Side-chain replacements in a nanobody against bacterial ribosomal protein bS16

An arginine on a helix of bS16, a protein of the bacterial small ribosomal subunit, lay among side chains from the framework and all three binding loops (CDRs) of the starting nanobody. All structures and outcomes reported here are a model's predictions, plausible but untested by experiment.

Target sequence: MVKIRLTRVGAKNKPAYRIVAMDSREPRDGKHLEILGFYDPKTDPATIQLKEERILYWLSQGAQPTDTVLSILKRYGVWDKFLAMKKSAKSSA

Starting nanobody: QVKLQQSGGGLVQPGGSLRLSCAASESIDSGDFAGWYRQAPGNQRELVATIAGRDGTVYADSVKGRFTISRDNAKNTVYLQMNNLEPGDTAVYYCNLLKIYRSGGGYNYWGQGTQVTVSS

Co-folded model of the target and the binder:
Amino acid sequence: MVKIRLTRVGAKNKPAYRIVAMDSREPRDGKHLEILGFYDPKTDPATIQLKEERILYWLSQGAQPTDTVLSILKRYGVWDKFLAMKKSAKSSA
Amino acid sequence: QVKLQQSGGGLVQPGGSLRLSCAASESIDSGDFAGWYRQAPGNQRELVATIAGRDGTVYADSVKGRFTISRDNAKNTVYLQMNNLEPGDTAVYYCNLLKIYRSGGGYNYWGQGTQVTVSS
Repeated sequence: MVKIRLTRVGAKNKPAYRIVAMDSREPRDGKHLEILGFYDPKTDPATIQLKEERILYWLSQGAQPTDTVLSILKRYGVWDKFLAMKKSAKSSA
Repeated sequence: QVKLQQSGGGLVQPGGSLRLSCAASESIDSGDFAGWYRQAPGNQRELVATIAGRDGTVYADSVKGRFTISRDNAKNTVYLQMNNLEPGDTAVYYCNLLKIYRSGGGYNYWGQGTQVTVSS
């Protein structure tokens, strides 16, 4: 099963994060399949990058976001786009 | 366990202003996400505004230019300044804190809700 997870990078007291697709059997710091985004709260303004089309691709393939990633996707409108894509796919079926 | 205590709601005339506050019982770290949601009767809870870090803000289209989210981490408090209020802004407003833990996991905490009513 593929999960979409938030992983911490950088020094212990200098948090930054990647959003990654990875196999659920991998440890948290194991190999990832694809980097889907980046979040650095230390920059001004804070840096947040979401590779929206790649996130939507993995979601369409059945990848499961963790609760944390789901919250982030909802805040930035990516989850609503995914739900709209699902409705369009069902309508054309 | 983080507790979020909300204040600042109430009844206001159209065109008026309110400031909502949400005090956290624990420190808000730079890696946390704060936000405000609202729910009108018969509707789903909807995002109003979110802030990541100091200045990474996102607003619902319906409130852009009228509402401002901010945070003061020294006071562990998140604010929503609401200007030029309209009857369609009537709802219960909930503050939210997504705490990001060292593991990369997180947890959403919710305030108790604050009623905002905009009527003539």

Numbering is sequential along each chain and follows no antibody scheme. The target's arginine, Arg75, was hydrogen-bonded to binder Thr50, Asn96 and Asn108 and flanked by Phe33, Leu47 and Leu98. Nearby, target Tyr39 met CDR1 and CDR2, while CDR3 reached across to target Leu6, Tyr17 and Arg28. Each variant was built on, and compared with, the best design at that point, called the reference.

G104E, in CDR3, underperformed the starting design in silico. The glycine had only grazed target Leu6 and Thr68, and the variant could not be placed reliably on the target. The loop may have needed glycine's small size or flexibility, but such faint contacts did not establish a cause.

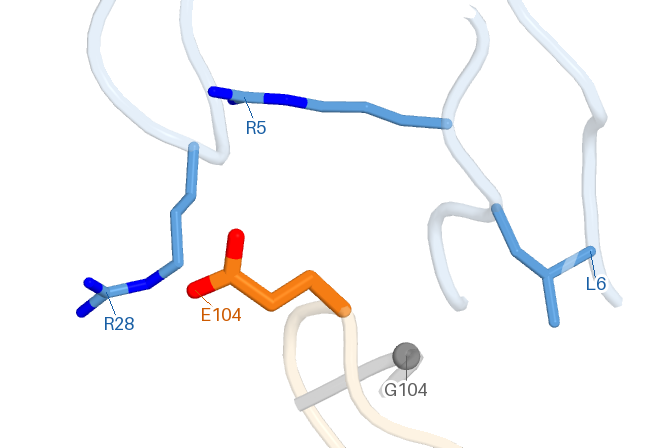
G104E with target Arg5, Leu6 and Arg28, showing the old residue in gray, the new one in orange and the target's residues in blue. Throughout, dashed lines are the polar contacts of just the one model drawn; a bond that most other predictions lack is treated as absent in the text.

G53S+L98G also underperformed in silico. In CDR2, the backbone of Gly53 had hydrogen-bonded to target Tyr39, and in CDR3, Leu98 had rested against target Thr68 and Arg75. No dependable binding geometry emerged. Removing the leucine side chain may have left a cavity, although the serine could also have disturbed its loop.

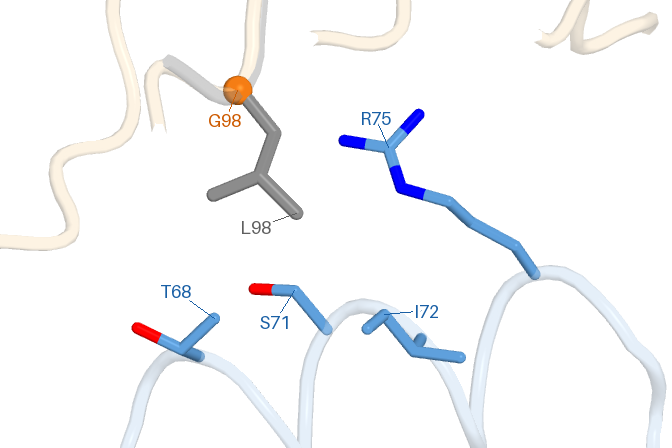
L98G with target Thr68, Ser71, Ile72 and Arg75.

The CDR3 replacement N108D outperformed the starting design in silico and became the reference. Asparagine had hydrogen-bonded to target Ser71 and Arg75. Aspartate kept the bond to Ser71 and formed a salt bridge with Arg75, while the backbone of binder Gly31 gained a hydrogen bond to target Tyr39. The benefit probably came from adding a complementary charge with almost no change in shape.

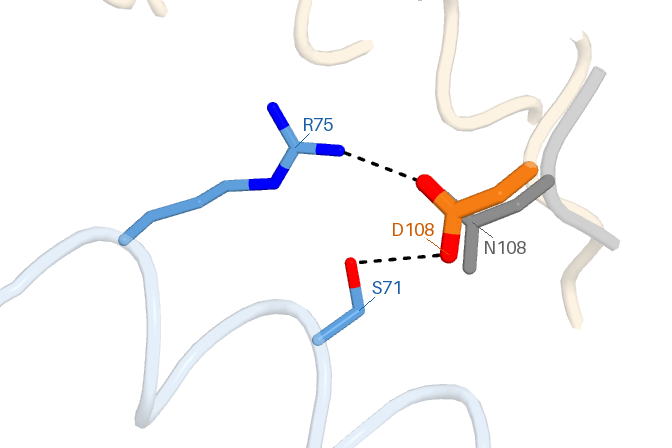
N108D beside target Ser71 and Arg75.

With G56R in CDR2, the design outperformed the reference in silico, and the arginine was retained. Glycine had made only marginal contact with target Tyr76, whereas arginine lay against target Ala46 and Ile48. No salt bridge appeared, suggesting that the useful feature was the long side chain, whose hydrocarbon portion can cover nonpolar surface.

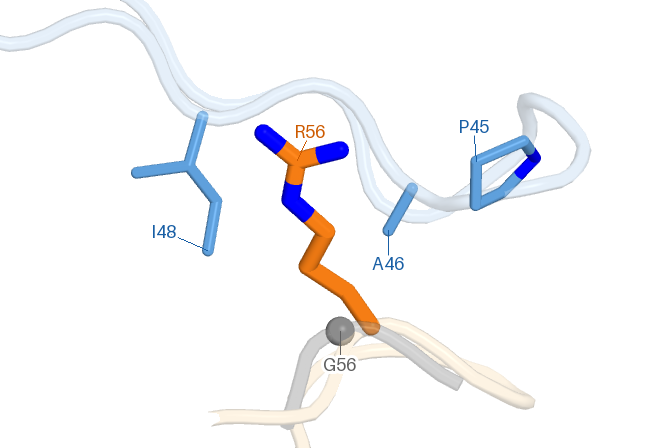
G56R with target Pro45, Ala46 and Ile48.

D32W+L98Y underperformed by a wide margin in silico. Asp32 in CDR1 had scarcely reached target Tyr39, and Leu98 in this reference sat against target Ser71 and Arg75. The variant had no well-defined placement. Either aromatic ring could have been too bulky for its surroundings, and their effects could not be separated.

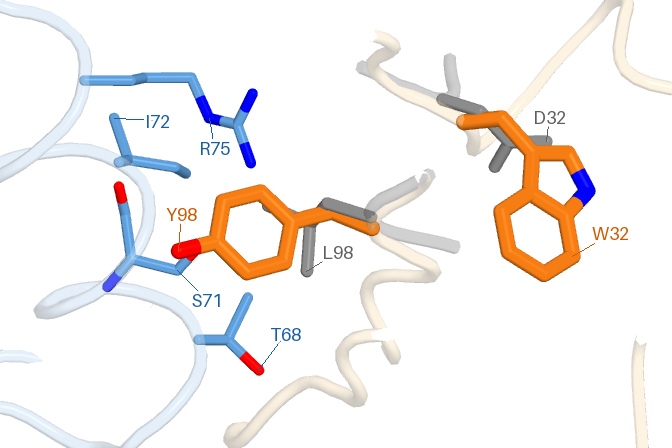
D32W+L98Y with target Thr68, Ser71, Ile72 and Arg75.

S30D+D55T outperformed the reference in silico, and both replacements were carried forward. Position 30 in CDR1 kept its backbone hydrogen bond to target Tyr39. In CDR2, Asp55 had touched target Pro45 but held its negative charge close to target Asp44. Neutral Thr55 instead hydrogen-bonded to Asp44, and binder Arg56 picked up the contact with Pro45. Relief of charge repulsion was a plausible explanation, although neither replacement was tested alone.

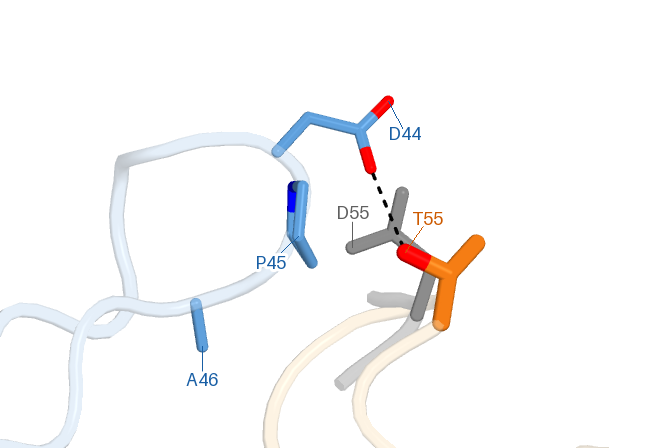
D55T near target Asp44, Pro45 and Ala46.

The single replacement L98M markedly underperformed in silico. Leucine had contacted target Ser71 and Arg75; methionine contacted Thr68, Ser71 and Ile72, and no longer Arg75. Hydrophobic character alone therefore seemed insufficient here. The branched leucine may have fitted beside the arginine in a way that the longer, more flexible methionine did not.

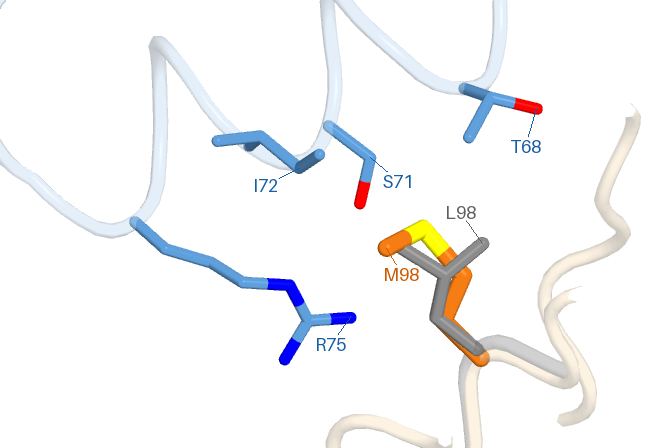
L98M with target Thr68, Ser71, Ile72 and Arg75.

In silico, F33W+G106D underperformed severely. Phe33 in CDR1 had nestled among target Tyr39, Ile72, Arg75 and Tyr76, and the backbone of Gly106 in CDR3 had hydrogen-bonded to target Thr68. The variant's position on the target was uncertain. Tryptophan may have overfilled the space around the phenyl ring, or aspartate may have strained a turn suited to glycine.

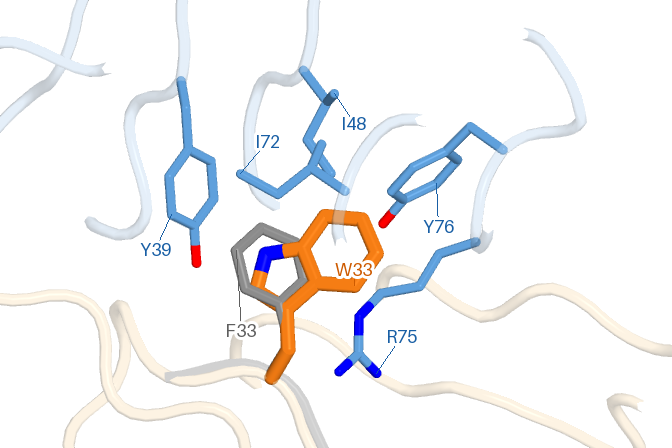
F33W with target Tyr39, Ile48, Ile72, Arg75 and Tyr76.

The CDR3 pair L98W+Y101W likewise underperformed greatly in silico. Leu98 had supported target Ser71 and Arg75, while Tyr101 had only brushed target Tyr17, and no reliable complex was predicted for the variant. A poor fit at position 98 would agree with the methionine result, but a contribution from Trp101 could not be excluded.

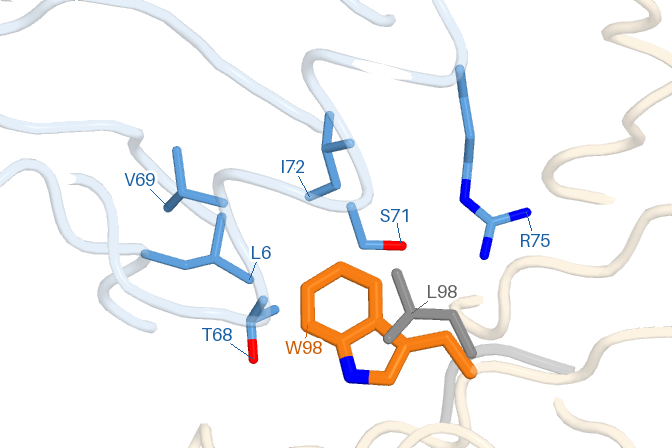
L98W with target Leu6, Thr68, Val69, Ser71, Ile72 and Arg75.

Introducing T50Y into CDR2 gave a variant that substantially underperformed in silico. Threonine had hydrogen-bonded to target Arg75, and with tyrosine the nanobody found no convincing orientation. Both residues carry a hydroxyl, but tyrosine holds it at the far end of a rigid ring, probably too far out to preserve the bond without crowding the helix.

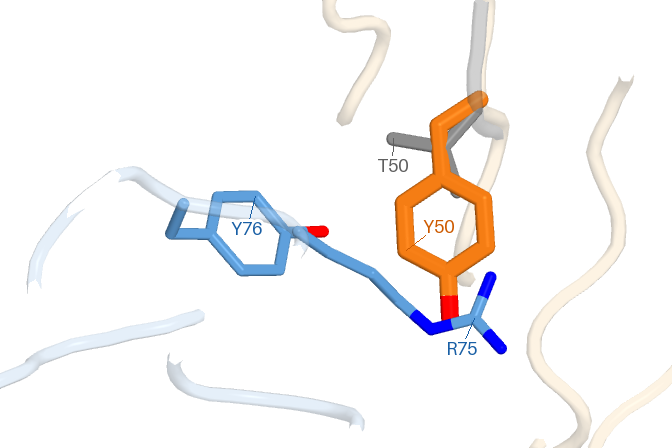
T50Y with target Arg75 and Tyr76.

S103A, in CDR3, performed about as well as the reference in silico and was not adopted. Serine had leaned against target Arg28, whereas alanine engaged the same residue through a backbone hydrogen bond. The serine hydroxyl thus appeared dispensable.

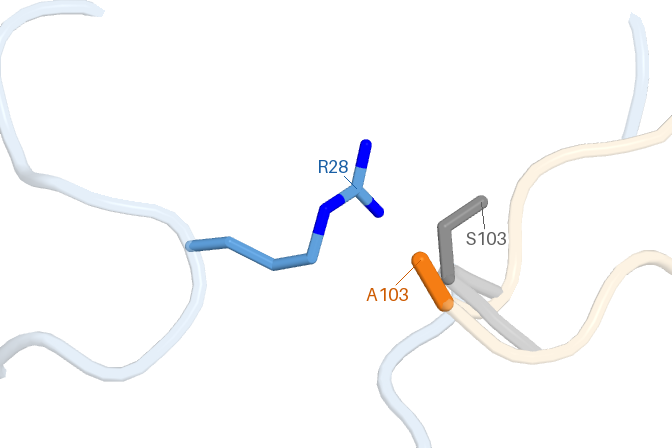
S103A beside target Arg28.

T50R+R56F, both in CDR2, heavily underperformed in silico. Thr50 had hydrogen-bonded to target Arg75, and Arg56 had stretched along target Pro45, Ala46 and Ile48, hydrogen-bonding to the Ala46 backbone. The variant yielded no trustworthy arrangement. Arginine at 50 would bring bulk and like charge toward Arg75, and a phenyl ring at 56 cannot donate that hydrogen bond, so either could have been responsible.

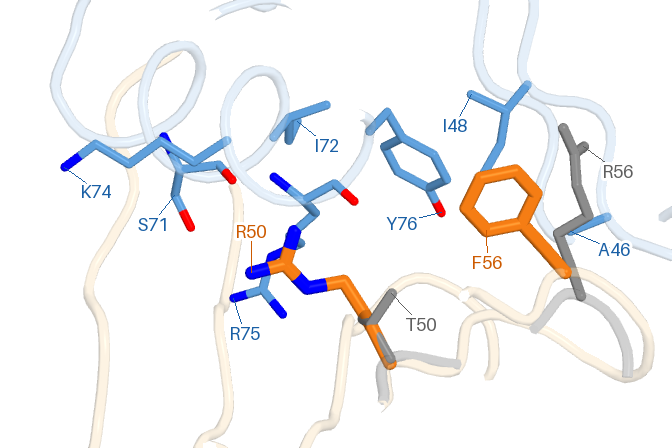
T50R+R56F with target Ala46, Ile48, Ser71, Ile72, Lys74, Arg75 and Tyr76.

The variant G31S+A52Y underperformed sharply in silico. Both original residues had engaged target Tyr39, Gly31 of CDR1 by a backbone hydrogen bond and Ala52 of CDR2 by close packing. The new contacts could not be assigned with confidence. Exchanging a methyl group for a tyrosine side chain was the larger steric change, but this pair alone did not identify the cause.

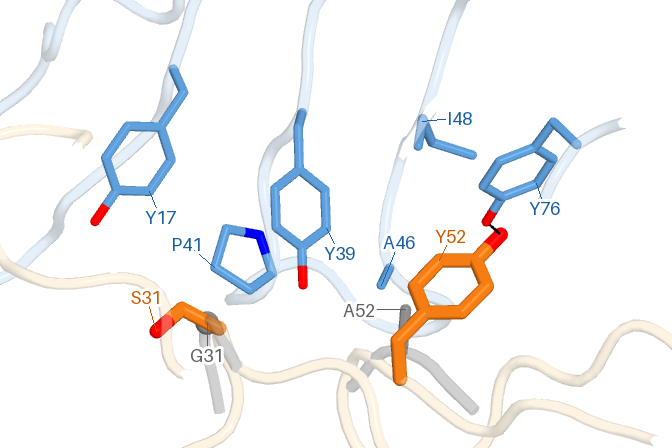
G31S+A52Y with target Tyr17, Tyr39, Pro41, Ala46, Ile48 and Tyr76.

G31S+V58K outperformed the reference in silico and took its place. Ser31 preserved the backbone hydrogen bond to target Tyr39 and added contact with target Tyr17. In CDR2, Lys58 lay against target Tyr76, as valine had. The Tyr17 contact may have helped, although the gain could not be assigned to either replacement. Because serine was accommodated here, A52Y became the likelier cause of the preceding loss.

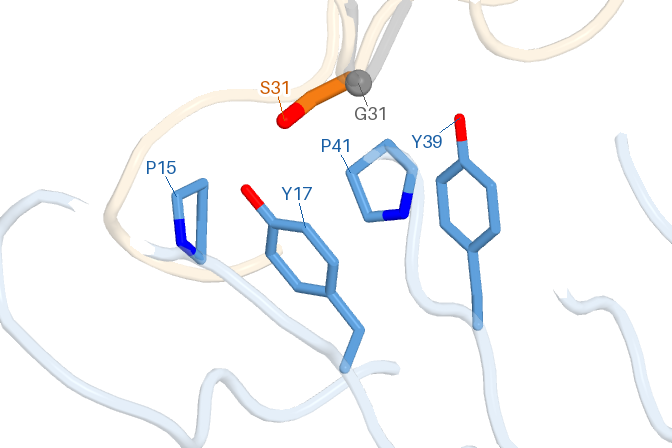
G31S with target Pro15, Tyr17, Tyr39 and Pro41.

S103G left performance essentially unchanged in silico, and serine was kept. The serine's packing against target Arg28 gave way to glancing contact with Leu6 and Arg28. Together with the alanine variant, this suggested that the side chain at 103 contributed little to predicted binding.

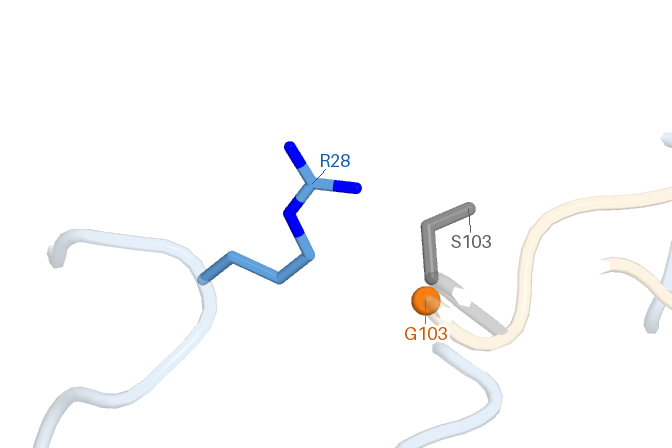
S103G with target Arg28.

Further along CDR3, G105E roughly matched the reference in silico and was not carried forward. Glycine and glutamate alike only skimmed target Thr68. The added carboxylate apparently found neither a partner nor an obstacle, whereas the same replacement at neighboring position 104 had been unfavorable.

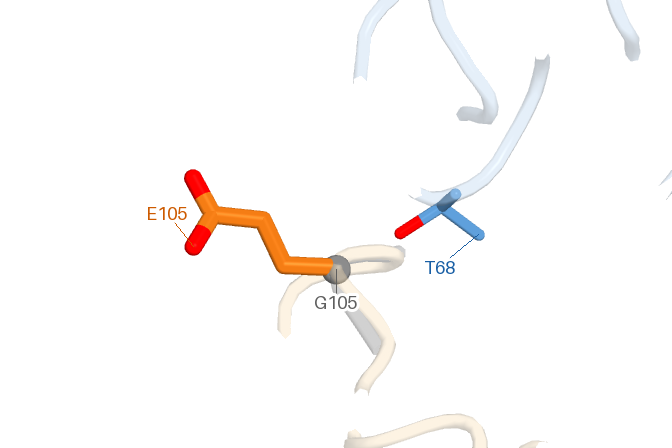
G105E with target Thr68.

S31M, in CDR1, strongly underperformed in silico. Serine had contacted target Tyr17 and bonded through its backbone to Tyr39, but methionine made no consistent contact with the target. The nanobody shifted, losing the backbone bond from its Asp30 to target Tyr39 and the packing of its Arg56 against target Pro45 and Ala46. A position that accepted glycine and serine probably lacked room for methionine, with consequences that extended into CDR2.

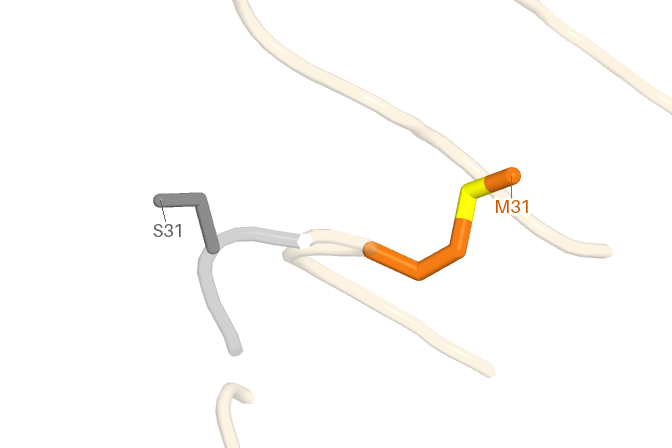
Close-up of S31M in the binder.

The best design overall carried S30D+G31S+D55T+G56R+V58K+N108D. It far outperformed the starting nanobody in silico, and its interface was predicted with confidence. In this complex, binder Asp30 also formed a salt bridge with target Lys42, while binder Arg102 lay near the like charge of target Arg8, a possible liability that no variant examined.

Final nanobody: QVKLQQSGGGLVQPGGSLRLSCAASESIDDSDFAGWYRQAPGNQRELVATIAGRTRTKYADSVKGRFTISRDNAKNTVYLQMNNLEPGDTAVYYCNLLKIYRSGGGYDYWGQGTQVTVSS

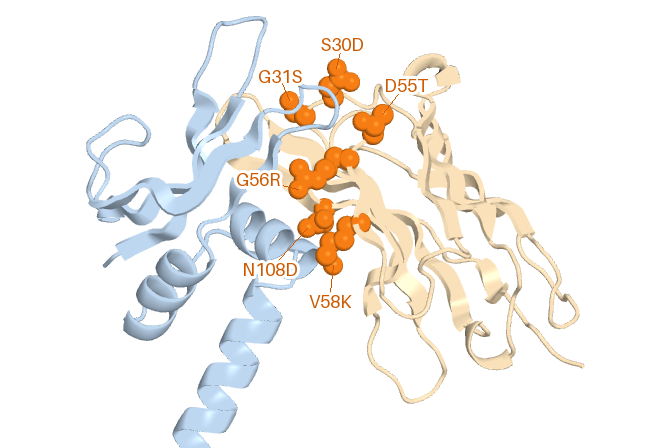
The whole final complex, with the target in pale blue, the binder in pale orange and the side chains that differ from the start as orange spheres.

Taken together, the predictions favored a binder that surrounded target Arg75 with closely fitted side chains: phenylalanine at 33, threonine at 50, leucine at 98 and a charge-matched aspartate at 108. Binder Leu47 and Asn96 completed this enclosure, and Ile100 covered target Leu6 and Tyr17, although these residues were never varied. Along the target stretch from Tyr39 to Ile48, the favored binder offered CDR1 backbone hydrogen bonds, a small residue at 31 and an arginine at 56 able both to pack and to donate a hydrogen bond. An acid at 30 near target Lys42, a neutral hydroxyl at 55 facing target Asp44 and a lysine at 58 against target Tyr76 were supported only as parts of paired replacements.

The predictions disfavored replacing binder Leu98, placing large side chains at 31 or 50, and putting glutamate at 104. Paired variants argued less directly against extra bulk at 33 or 52 and against an acid facing target Asp44. Binder positions 103 and 105 tolerated the replacements tried without benefiting from them. Overall, the modelled site favored complementary charge and added reach at its margin, with side-chain shape preserved around Arg75.